Mutating a nanobody against a RidA family protein

The surface this nanobody covers is mostly helical, with hydrophobic side chains lying among charged ones and a stretch of loop near the start of the chain. It belongs to a RidA family protein from Pseudomonadota, and the sequence shown may be a single domain of it.

Target sequence: HPSPDVKVQTAKVLEKIDGFLEQAGIDKTRLVSAQVWLADIARDFAGMNEVWDAWVPAGHAPARATVEAKLAAPHLLVEIAVVAAQR

Starting nanobody: QVQLVETGGGLVQPGGSLRLSCTASGFKFKKYDMNWVRQAPGKGLEWLSLIFTIANIPSYADSVKGRFTISRDNAKNTLYLQMNSLQPDDTAVYFCARSNEDSDGVYDLDFAHWGQGTQVTVSS

Folding the sequences together gives this model.
């Protein structure tokens, strides 16, 4: 089972995003935008941001929108999608 | 060749503390989540803790929360486990293990790379 801690789930998602960027031959400095969905924004916004802020490279933060939504499975707390620019 | 070497095990009295180290070589240590797992005499493997590459965020099994602290030093390619308030049922061989690149779960014991283990014995 995925961890019920939003920080753990956020870290796992961001690690996967780093892997996808690496496969594409780029890194997170090429990110243009990000969408973050939280199952419970009042509870989990701060914890998600703690991990996000540690991950985002200085001077290269993407435009981000964060909203509350019902996610694909009941134990999921966070989902993140990103858009990156090719070289 | 991926190598993981645990040190720091030994005999300790109940209530005591011990710090384990796991020195890594043969891979880019900072790129991988790292785990501690133990095996008590006659028992199966028990996952204990994970530390993520991102912000060194830790995760712990309920059995060790509040007593054990995982940490890492990427400059030294070393993973640590600080164990406090040790009791006889913490007696086990302790292994470090590197998370697989495709791992989706904190409790996944199907690691491809393990250390040899270090014995911790908690006894009067």
């Amino acid at each position: 089972h995925p961890s019920p801690d939003v920080k753990v789930q956020t870290a796992k998602v961001l690690e996967k995003i780093d892997g996808f960027l690496e496969q594409a031959g780029i890194d997170k400095t090429r990110l243009v935008s990000a969408q973050v969905w939280l199952a419970d924004i009042a509870r989990d916004f701060a914890g998600m941001n703690e991990v996000w802020d540690a991950w985002v490279p200085a001077g290269h933060a993407p435009a981000r929108a964060t909203v509350e939504a019902k996610l694909a499975a009941p134990h999921l707390l966070v989902e993140i999608a990103v858009v990156a620019a090719q070289r | 060749q991926v190598q993981l070497v645990e040190t720091g095990g030994g005999l300790v009295q109940p209530g005591g503390s011990l710090r384990l180290s796991c020195t890594a070589s043969g891979f880019k240590f900072k790129k991988y989540d790292m785990n501690w797992v133990r095996q008590a005499p006659g028992k199966g493997l028990e996952w204990l803790s994970l530390i993520f590459t991102i912000a060194n965020i830790p995760s712990y099994a309920d059995s060790v929360k509040g007593r054990f602290t995982i940490s890492r030093d990427n400059a030294k390619n070393t993973l640590y486990l600080q164990m406090n308030s040790l009791q006889p049922d913490d007696t086990a061989v302790y292994f470090c293990a590197r998370s697989n690149e495709d791992s989706d779960g904190v409790y996944d014991l199907d690691f491809a790379h393990w250390g040899q283990g270090t014995q911790v014995t908690v006894s009067s």

Nothing here is measured in a laboratory: both the structures and the effects of mutations are computed predictions. Residues are numbered sequentially along each chain, without an antibody numbering scheme. Mutations are always in the nanobody, and each variant is built on and compared with the best design so far, called the reference.

1. Should F52R/I54V/S103D/D104Y be considered a downgrade from the starting design? In CDR2, F52 rests on target V8, A11, K12 and E15, and I54 on target A11, L14, E15 and W55. In CDR3, S103 and D104 graze target K12, with D104 also near K16. Yes, it is a predicted downgrade. No reliable pose emerges. Putting a charge against a partly hydrophobic helix face may be costly, but the four effects cannot be separated.

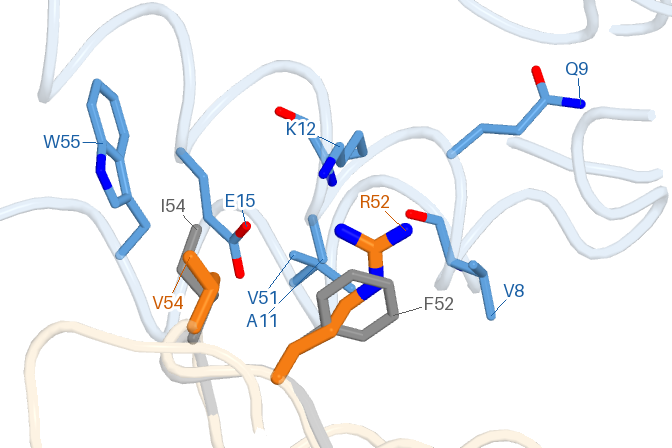
F52R/I54V laid onto the earlier pose, with old side chains gray, new ones orange and target residues, including V8, A11, K12, E15 and W55, blue. Dashes in these pictures mark polar contacts in a single prediction; the discussion ignores those that don't recur across predictions.

2. In which direction does D104Y alone push predicted binding, given that the aspartate only brushes target K12 and K16? Downward, and the nanobody can no longer be placed with confidence. A negative charge near two lysines probably helps even without close contact, and tyrosine gives that charge up while adding bulk.

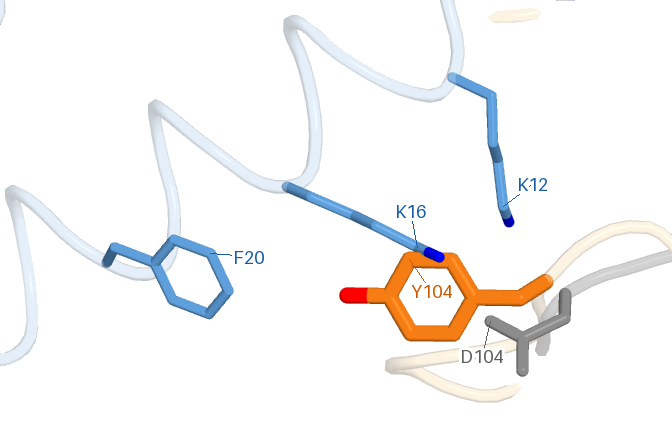
D104Y laid onto the earlier pose, beside target K12, K16 and F20.

3. Is the target expected to be bound less tightly after F52M/S59K/S103D/Y107V? F52 covers the target helix from V8 to E15, while S59, S103 and Y107 lightly touch target V8, K12 and H1, respectively. Yes, the prediction is less tightly. There is no dependable pose to inspect. Losing the broad ring at 52 is one possible cause among several.

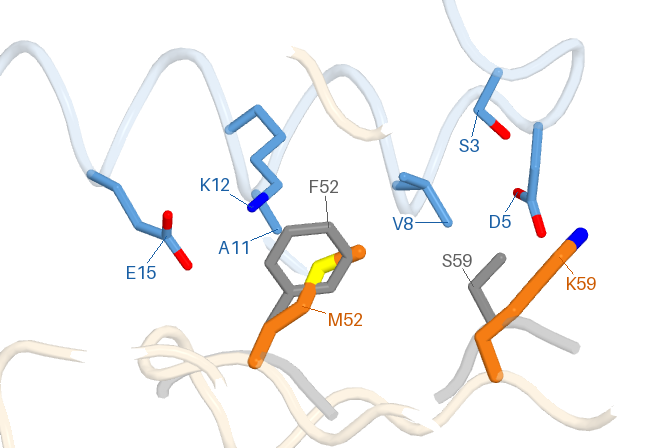
F52M/S59K with target S3, D5, V8, A11, K12 and E15.

4. Is Y107K, which replaces a CDR3 tyrosine just in reach of target H1, a step down from the reference? No, it is computed to be essentially a lateral move, and the starting design remains the reference. The lysine finds no lasting partner, and the tyrosine apparently has little contact to lose in this design.

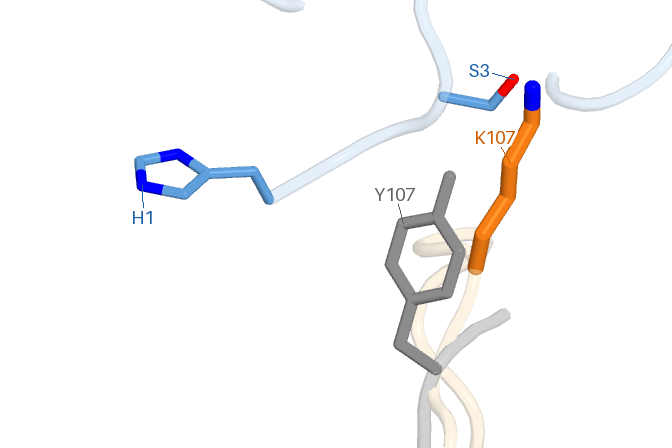
Y107K near target H1 and S3.

5. Which way does G105D move modelled binding, when this CDR3 glycine has no stable contact with the target? Upward, and the variant becomes the reference. The aspartate makes no stable contact either, but nanobody V106 now lies against target K12, and Y107 against target P2. Replacing a flexible glycine may favor a loop shape that presents these neighbors to the target.

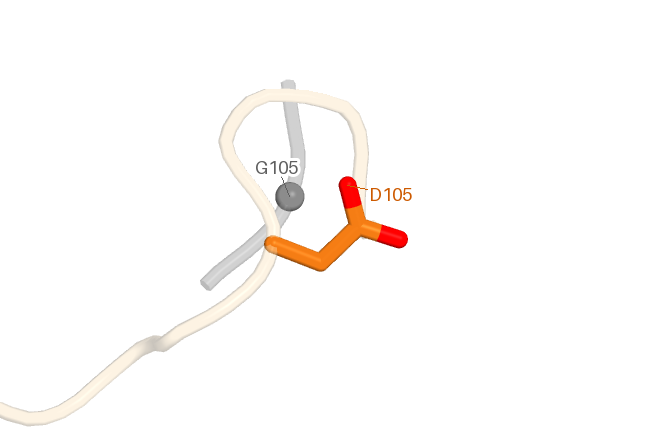
G105D, with no target residue close enough to draw.

6. Will predicted binding loosen after I57V shortens the CDR2 side chain that sits on target V51? Yes, it is predicted to loosen. Valine still reaches V51, but the contacts of nanobody V106 with target K12 and Y107 with target P2 disappear. Removing one carbon may alter how this design seats itself, enough to affect CDR3.

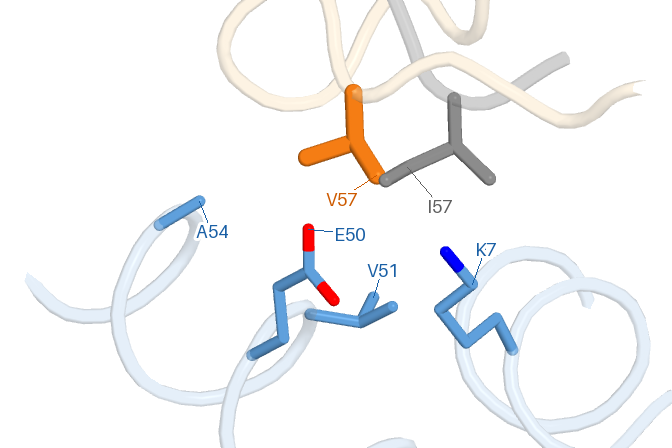
I57V with target K7, E50, V51 and A54.

7. Does Y107Q count as a downgrade, now that the tyrosine leans on target P2? No, the prediction is about level, and the reference keeps its tyrosine. Glutamine lies against P2 as well, which suggests that this contact does not strictly need an aromatic ring.

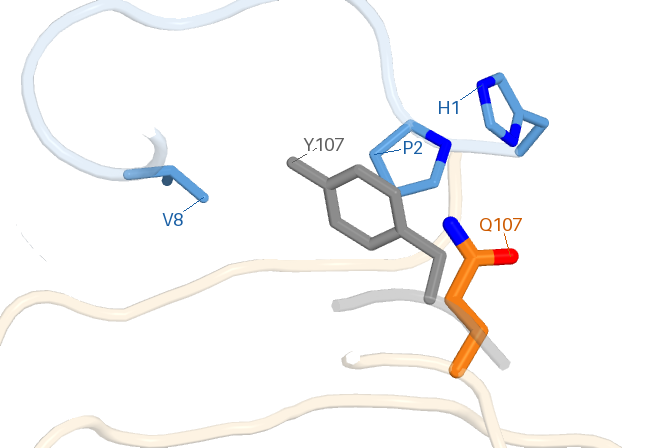
Y107Q with target H1, P2 and V8.

8. Where does I54M/S103W/D104W/V106L send expected binding? I54 nestles against target A11, L14, E15 and W55, and S103 makes a backbone hydrogen bond to target K12. D104 forms a salt bridge with target K16, and V106 touches target V8 and K12. Sharply downward, by prediction, with no trustworthy pose. Two tryptophans may crowd CDR3 while removing its charge pairing with K16, though the other mutations could contribute.

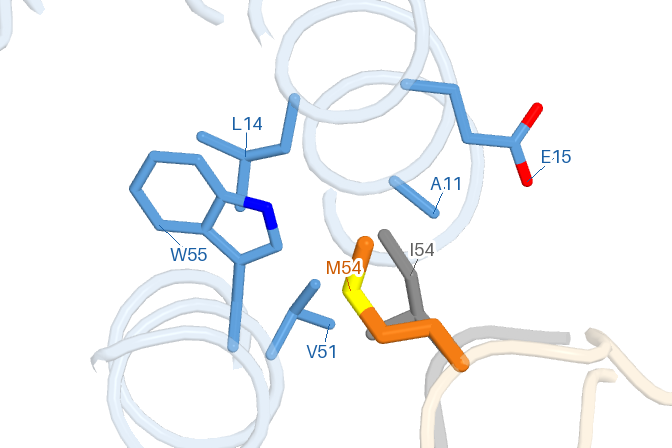
I54M among target A11, L14, E15, V51 and W55.

9. Is a weaker hold predicted after A55L, at a CDR2 alanine that only skims target A54? No, a tighter one is predicted, and A55L joins G105D in the reference. Leucine reaches target E50 and A54. Nanobody I57 and S59 also settle on target V8, and nanobody D62 hydrogen-bonds to the backbone of target S3, although I54 loses its packing with target E15. The longer hydrophobic side chain probably fills space that alanine leaves open.

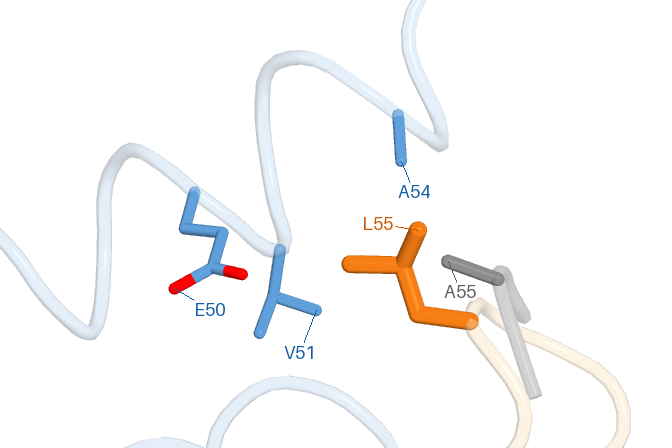
A55L beside target E50, V51 and A54.

10. Should D33Y/F52K/T53Y/V106E be rated below the reference? D33 in CDR1 sits near the like charge of target E15, which T53 grazes. F52 spans target V8, A11, K12 and E15, and V106 rests on K12. Yes, it is predicted to fall far below. No convincing pose is found. Any relief of charge repulsion at 33 is plausibly outweighed by making two hydrophobic contact residues charged and adding two bulky rings.

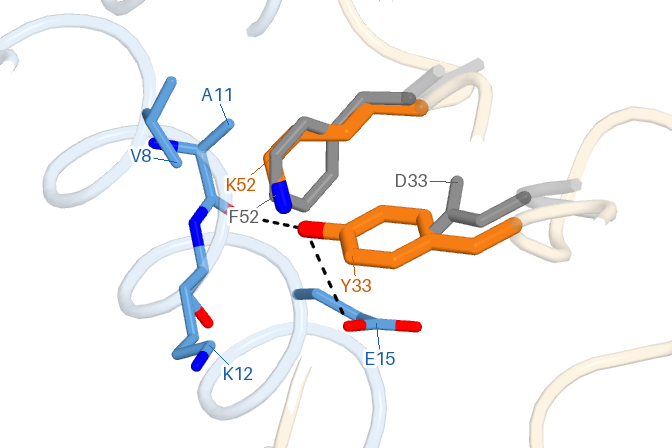
F52K/D33Y with target V8, A11, K12 and E15.

11. In which direction does T53H shift computed binding, with the threonine only just touching target E15? Downward. Histidine both hydrogen-bonds to E15 and presses against it, and nanobody I54 gains target L14 and E15. However, nanobody L55 leaves target E50, and I57 leaves target K7 and V8. The larger residue may tip CDR2 toward one side of the site at the expense of the other.

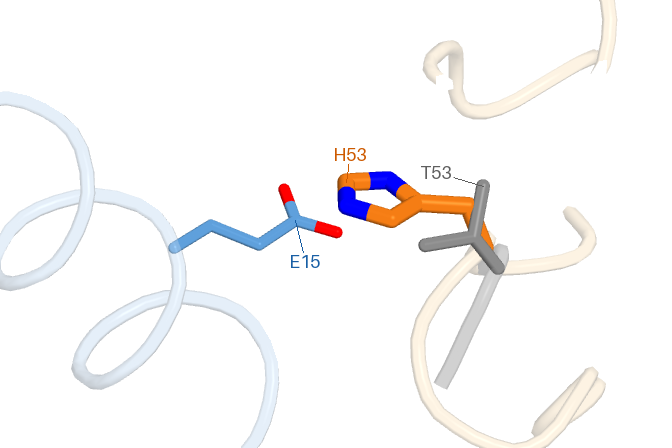
T53H next to target E15.

12. Will the modelled grip weaken after I57V, in a reference where the isoleucine meets target K7, V8 and V51? Yes, it is modelled as much weaker. Valine keeps K7 and V51 but trades V8 for target E50. In this setting, isoleucine's extra reach seems useful for spanning the gap between V8 and V51.

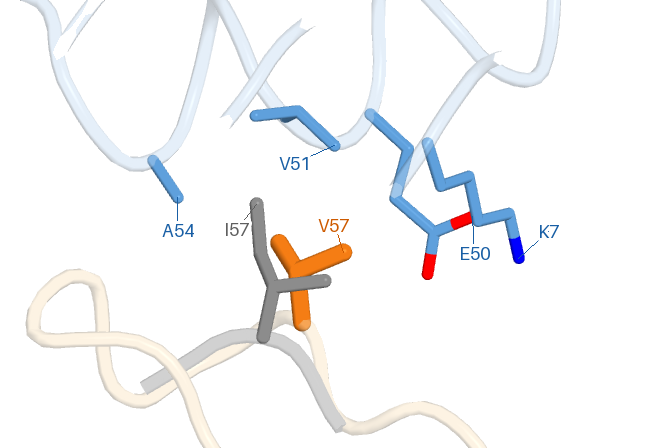
I57V with the old binder laid onto the new pose, near target K7, E50, V51 and A54.

13. Is E101P, at a CDR3 glutamate with no persistent target contact, a downgrade? No, it is a predicted upgrade and is carried into the reference. Proline has no persistent contact either, so the contacts do not explain the gain. Its ring restricts the backbone and might steady the loop.

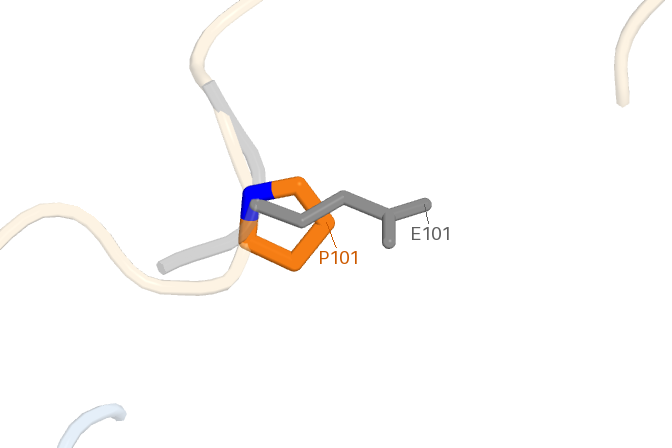
E101P, with no target residue within drawing distance.

14. Which way does I57V push predicted binding with P101 in place, the isoleucine still lying on target K7, V8 and V51? Downward. Valine holds K7 and V8 but lets go of V51, while nanobody I54 picks up target L14 and E15. Again the shorter side chain appears to cover only part of the patch.

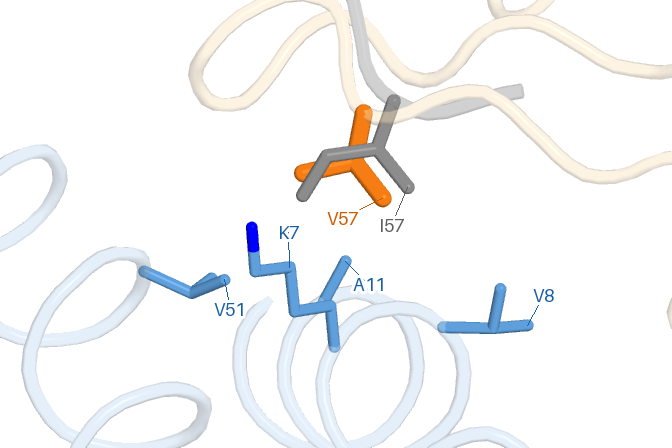
I57V with target K7, V8, A11 and V51.

15. Is looser binding expected from K28T, at a CDR1 lysine that makes no regular contact with the target? No, binding is expected to be about equally tight, and the mutation is not kept. Threonine also stays clear of the target, so this position probably matters little to the interface.

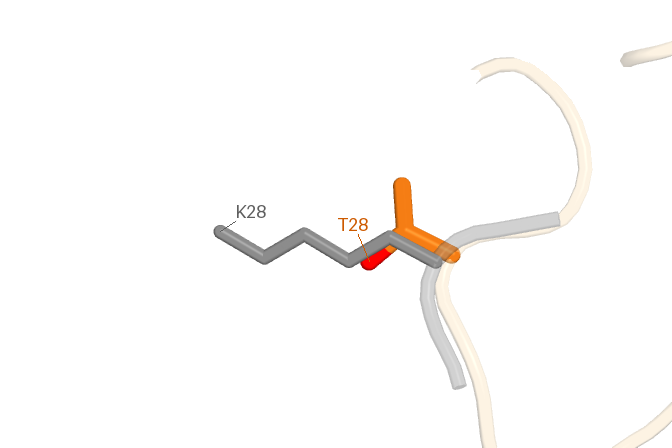
K28T, with no target residue near enough to show.

16. Would K31Y/L55G/N56G/V106P be a step back? L55 lies against target E50 and A54, and V106 against target K12, while K31 and N56 have no settled partners. Yes, a large step back is predicted. G55 merely brushes target A54, P106 merely brushes target V8, and Y31 and G56 remain unengaged. Nanobody I57 and S59 lose V8, and D62 loses its bond to target S3. Nanobody I54 gains target L14 and E15, and D104 a salt bridge to target K16, but these apparently cannot offset the lost packing and a more flexible CDR2.

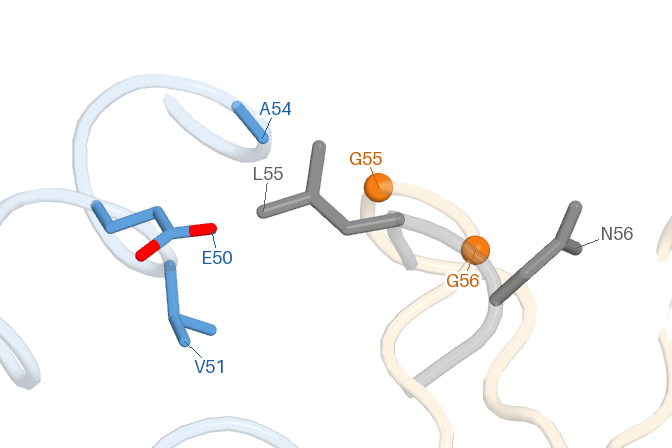
L55G/N56G beside target E50, V51 and A54.

17. Where does Y107V take computed binding, now that the tyrosine covers target H1 and P2? Steeply downward. Valine makes no lasting contact, nanobody framework residue W47 comes off P2, and the hydrogen bond from nanobody D62 to target S3 is lost. A short, branched side chain probably lacks the reach to hold the start of the target chain in place, whereas the longer glutamine keeps P2 in an earlier design.

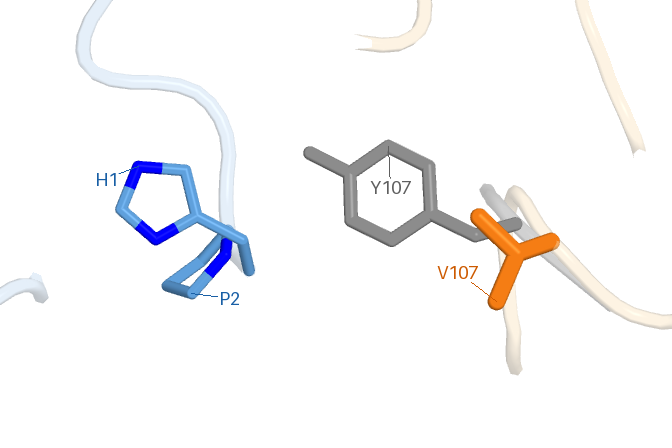
Y107V near target H1 and P2.

18. Is the target predicted to be held less firmly after F52T/S59Y/D104E/Y107I? F52 lies across target V8, A11, K12 and E15, and S59 on V8. D104 makes a backbone hydrogen bond to target K16, and Y107 covers target H1 and P2. Yes, far less firmly in the prediction, and the pose shifts. T52 keeps only A11, I107 keeps only H1, and E104 scarcely reaches K16. Y59 hydrogen-bonds to the backbone of target P2 and S3 and rests on target S3, P4 and V8, while nanobody D33 gains a salt bridge to K12. Yet nanobody W47, D62 and S103 lose target P2, S3 and K12, respectively. The thinner coverage at 52 and 107 may outweigh the new polar bonds.

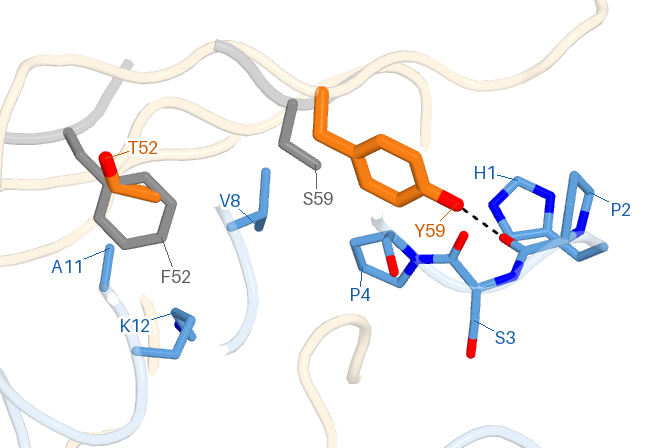
F52T/S59Y with target P2, S3, P4, V8, A11 and K12.

19. Should F52L/T53A/I57V/F111G be considered a downgrade? F52 contacts target V8, A11, K12 and E15, and T53 grazes E15. I57 meets target K7, V8 and V51, while F111 in CDR3 has no stable target contact. No, it is a predicted upgrade and becomes the reference. L52 keeps V8 and K12, V57 lies on K7, V8 and A11, A53 still grazes E15, and G111 stays out of contact. Nanobody D33 forms a salt bridge with target K12, and I54 gains target L14 and E15, while nanobody L55, S59 and D62 lose target E50, V8 and S3, respectively. Smaller side chains may let CDR2 reseat as a unit, with valine taking over A11 from position 52. That could explain why I57V is tolerated here despite its losses alone, but no single mutation can be credited.

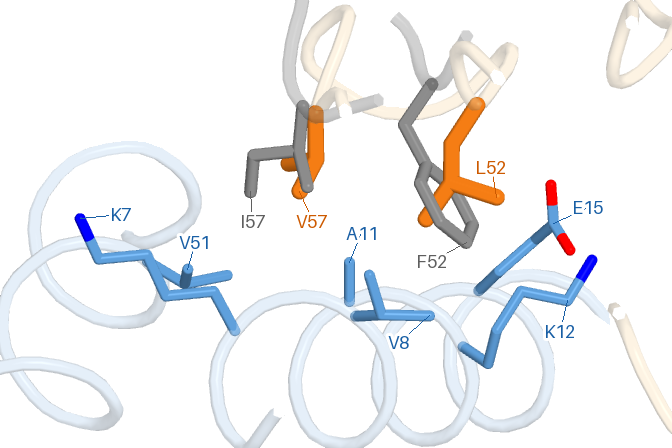
F52L/I57V with target K7, V8, A11, K12, E15 and V51.

The best design overall is this last variant, which carries F52L/T53A/A55L/I57V/E101P/G105D/F111G. It is predicted to bind far better than the starting nanobody, and its interface is modelled with confidence.

Final nanobody: QVQLVETGGGLVQPGGSLRLSCTASGFKFKKYDMNWVRQAPGKGLEWLSLILAILNVPSYADSVKGRFTISRDNAKNTLYLQMNSLQPDDTAVYFCARSNPDSDDVYDLDGAHWGQGTQVTVSS

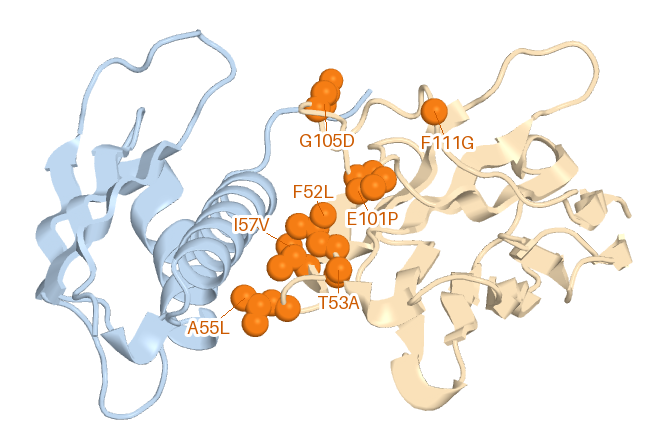
The whole final complex, with the target pale blue, the nanobody pale orange and the side chains that differ from the start as orange spheres.

What, then, does this target want from a binder? The predictions favor a hydrophobic CDR2 laid across its helices: L52 on target V8 and K12, I54 on target A11, L14 and E15, L55 on target A54 and W55, and V57 on target K7, V8 and A11. Leucine is preferred to alanine at 55. At 57, isoleucine beats valine whenever that is the only change, so side-chain size has to be judged together with the surrounding residues.

Around that core, the predictions favor meeting target K12 with both a charge, from nanobody D33, and hydrophobic packing, from L52 and V106. Target P2 is held by nanobody W47 and Y107, and position 107 seems to need a long side chain once it is engaged. Aspartate is preferred to tyrosine at 104, near the target's lysines, and P101 and D105 help without steady contact, perhaps by shaping CDR3.

The predictions argue against histidine at 53 and valine at 107. Less certainly, because they appear only in combinations, they also disfavor a positive charge at 52, glycines at 55 and 56, and tryptophans at 103 and 104. A new hydrogen bond or salt bridge does not by itself promise better predicted binding when packing is lost elsewhere.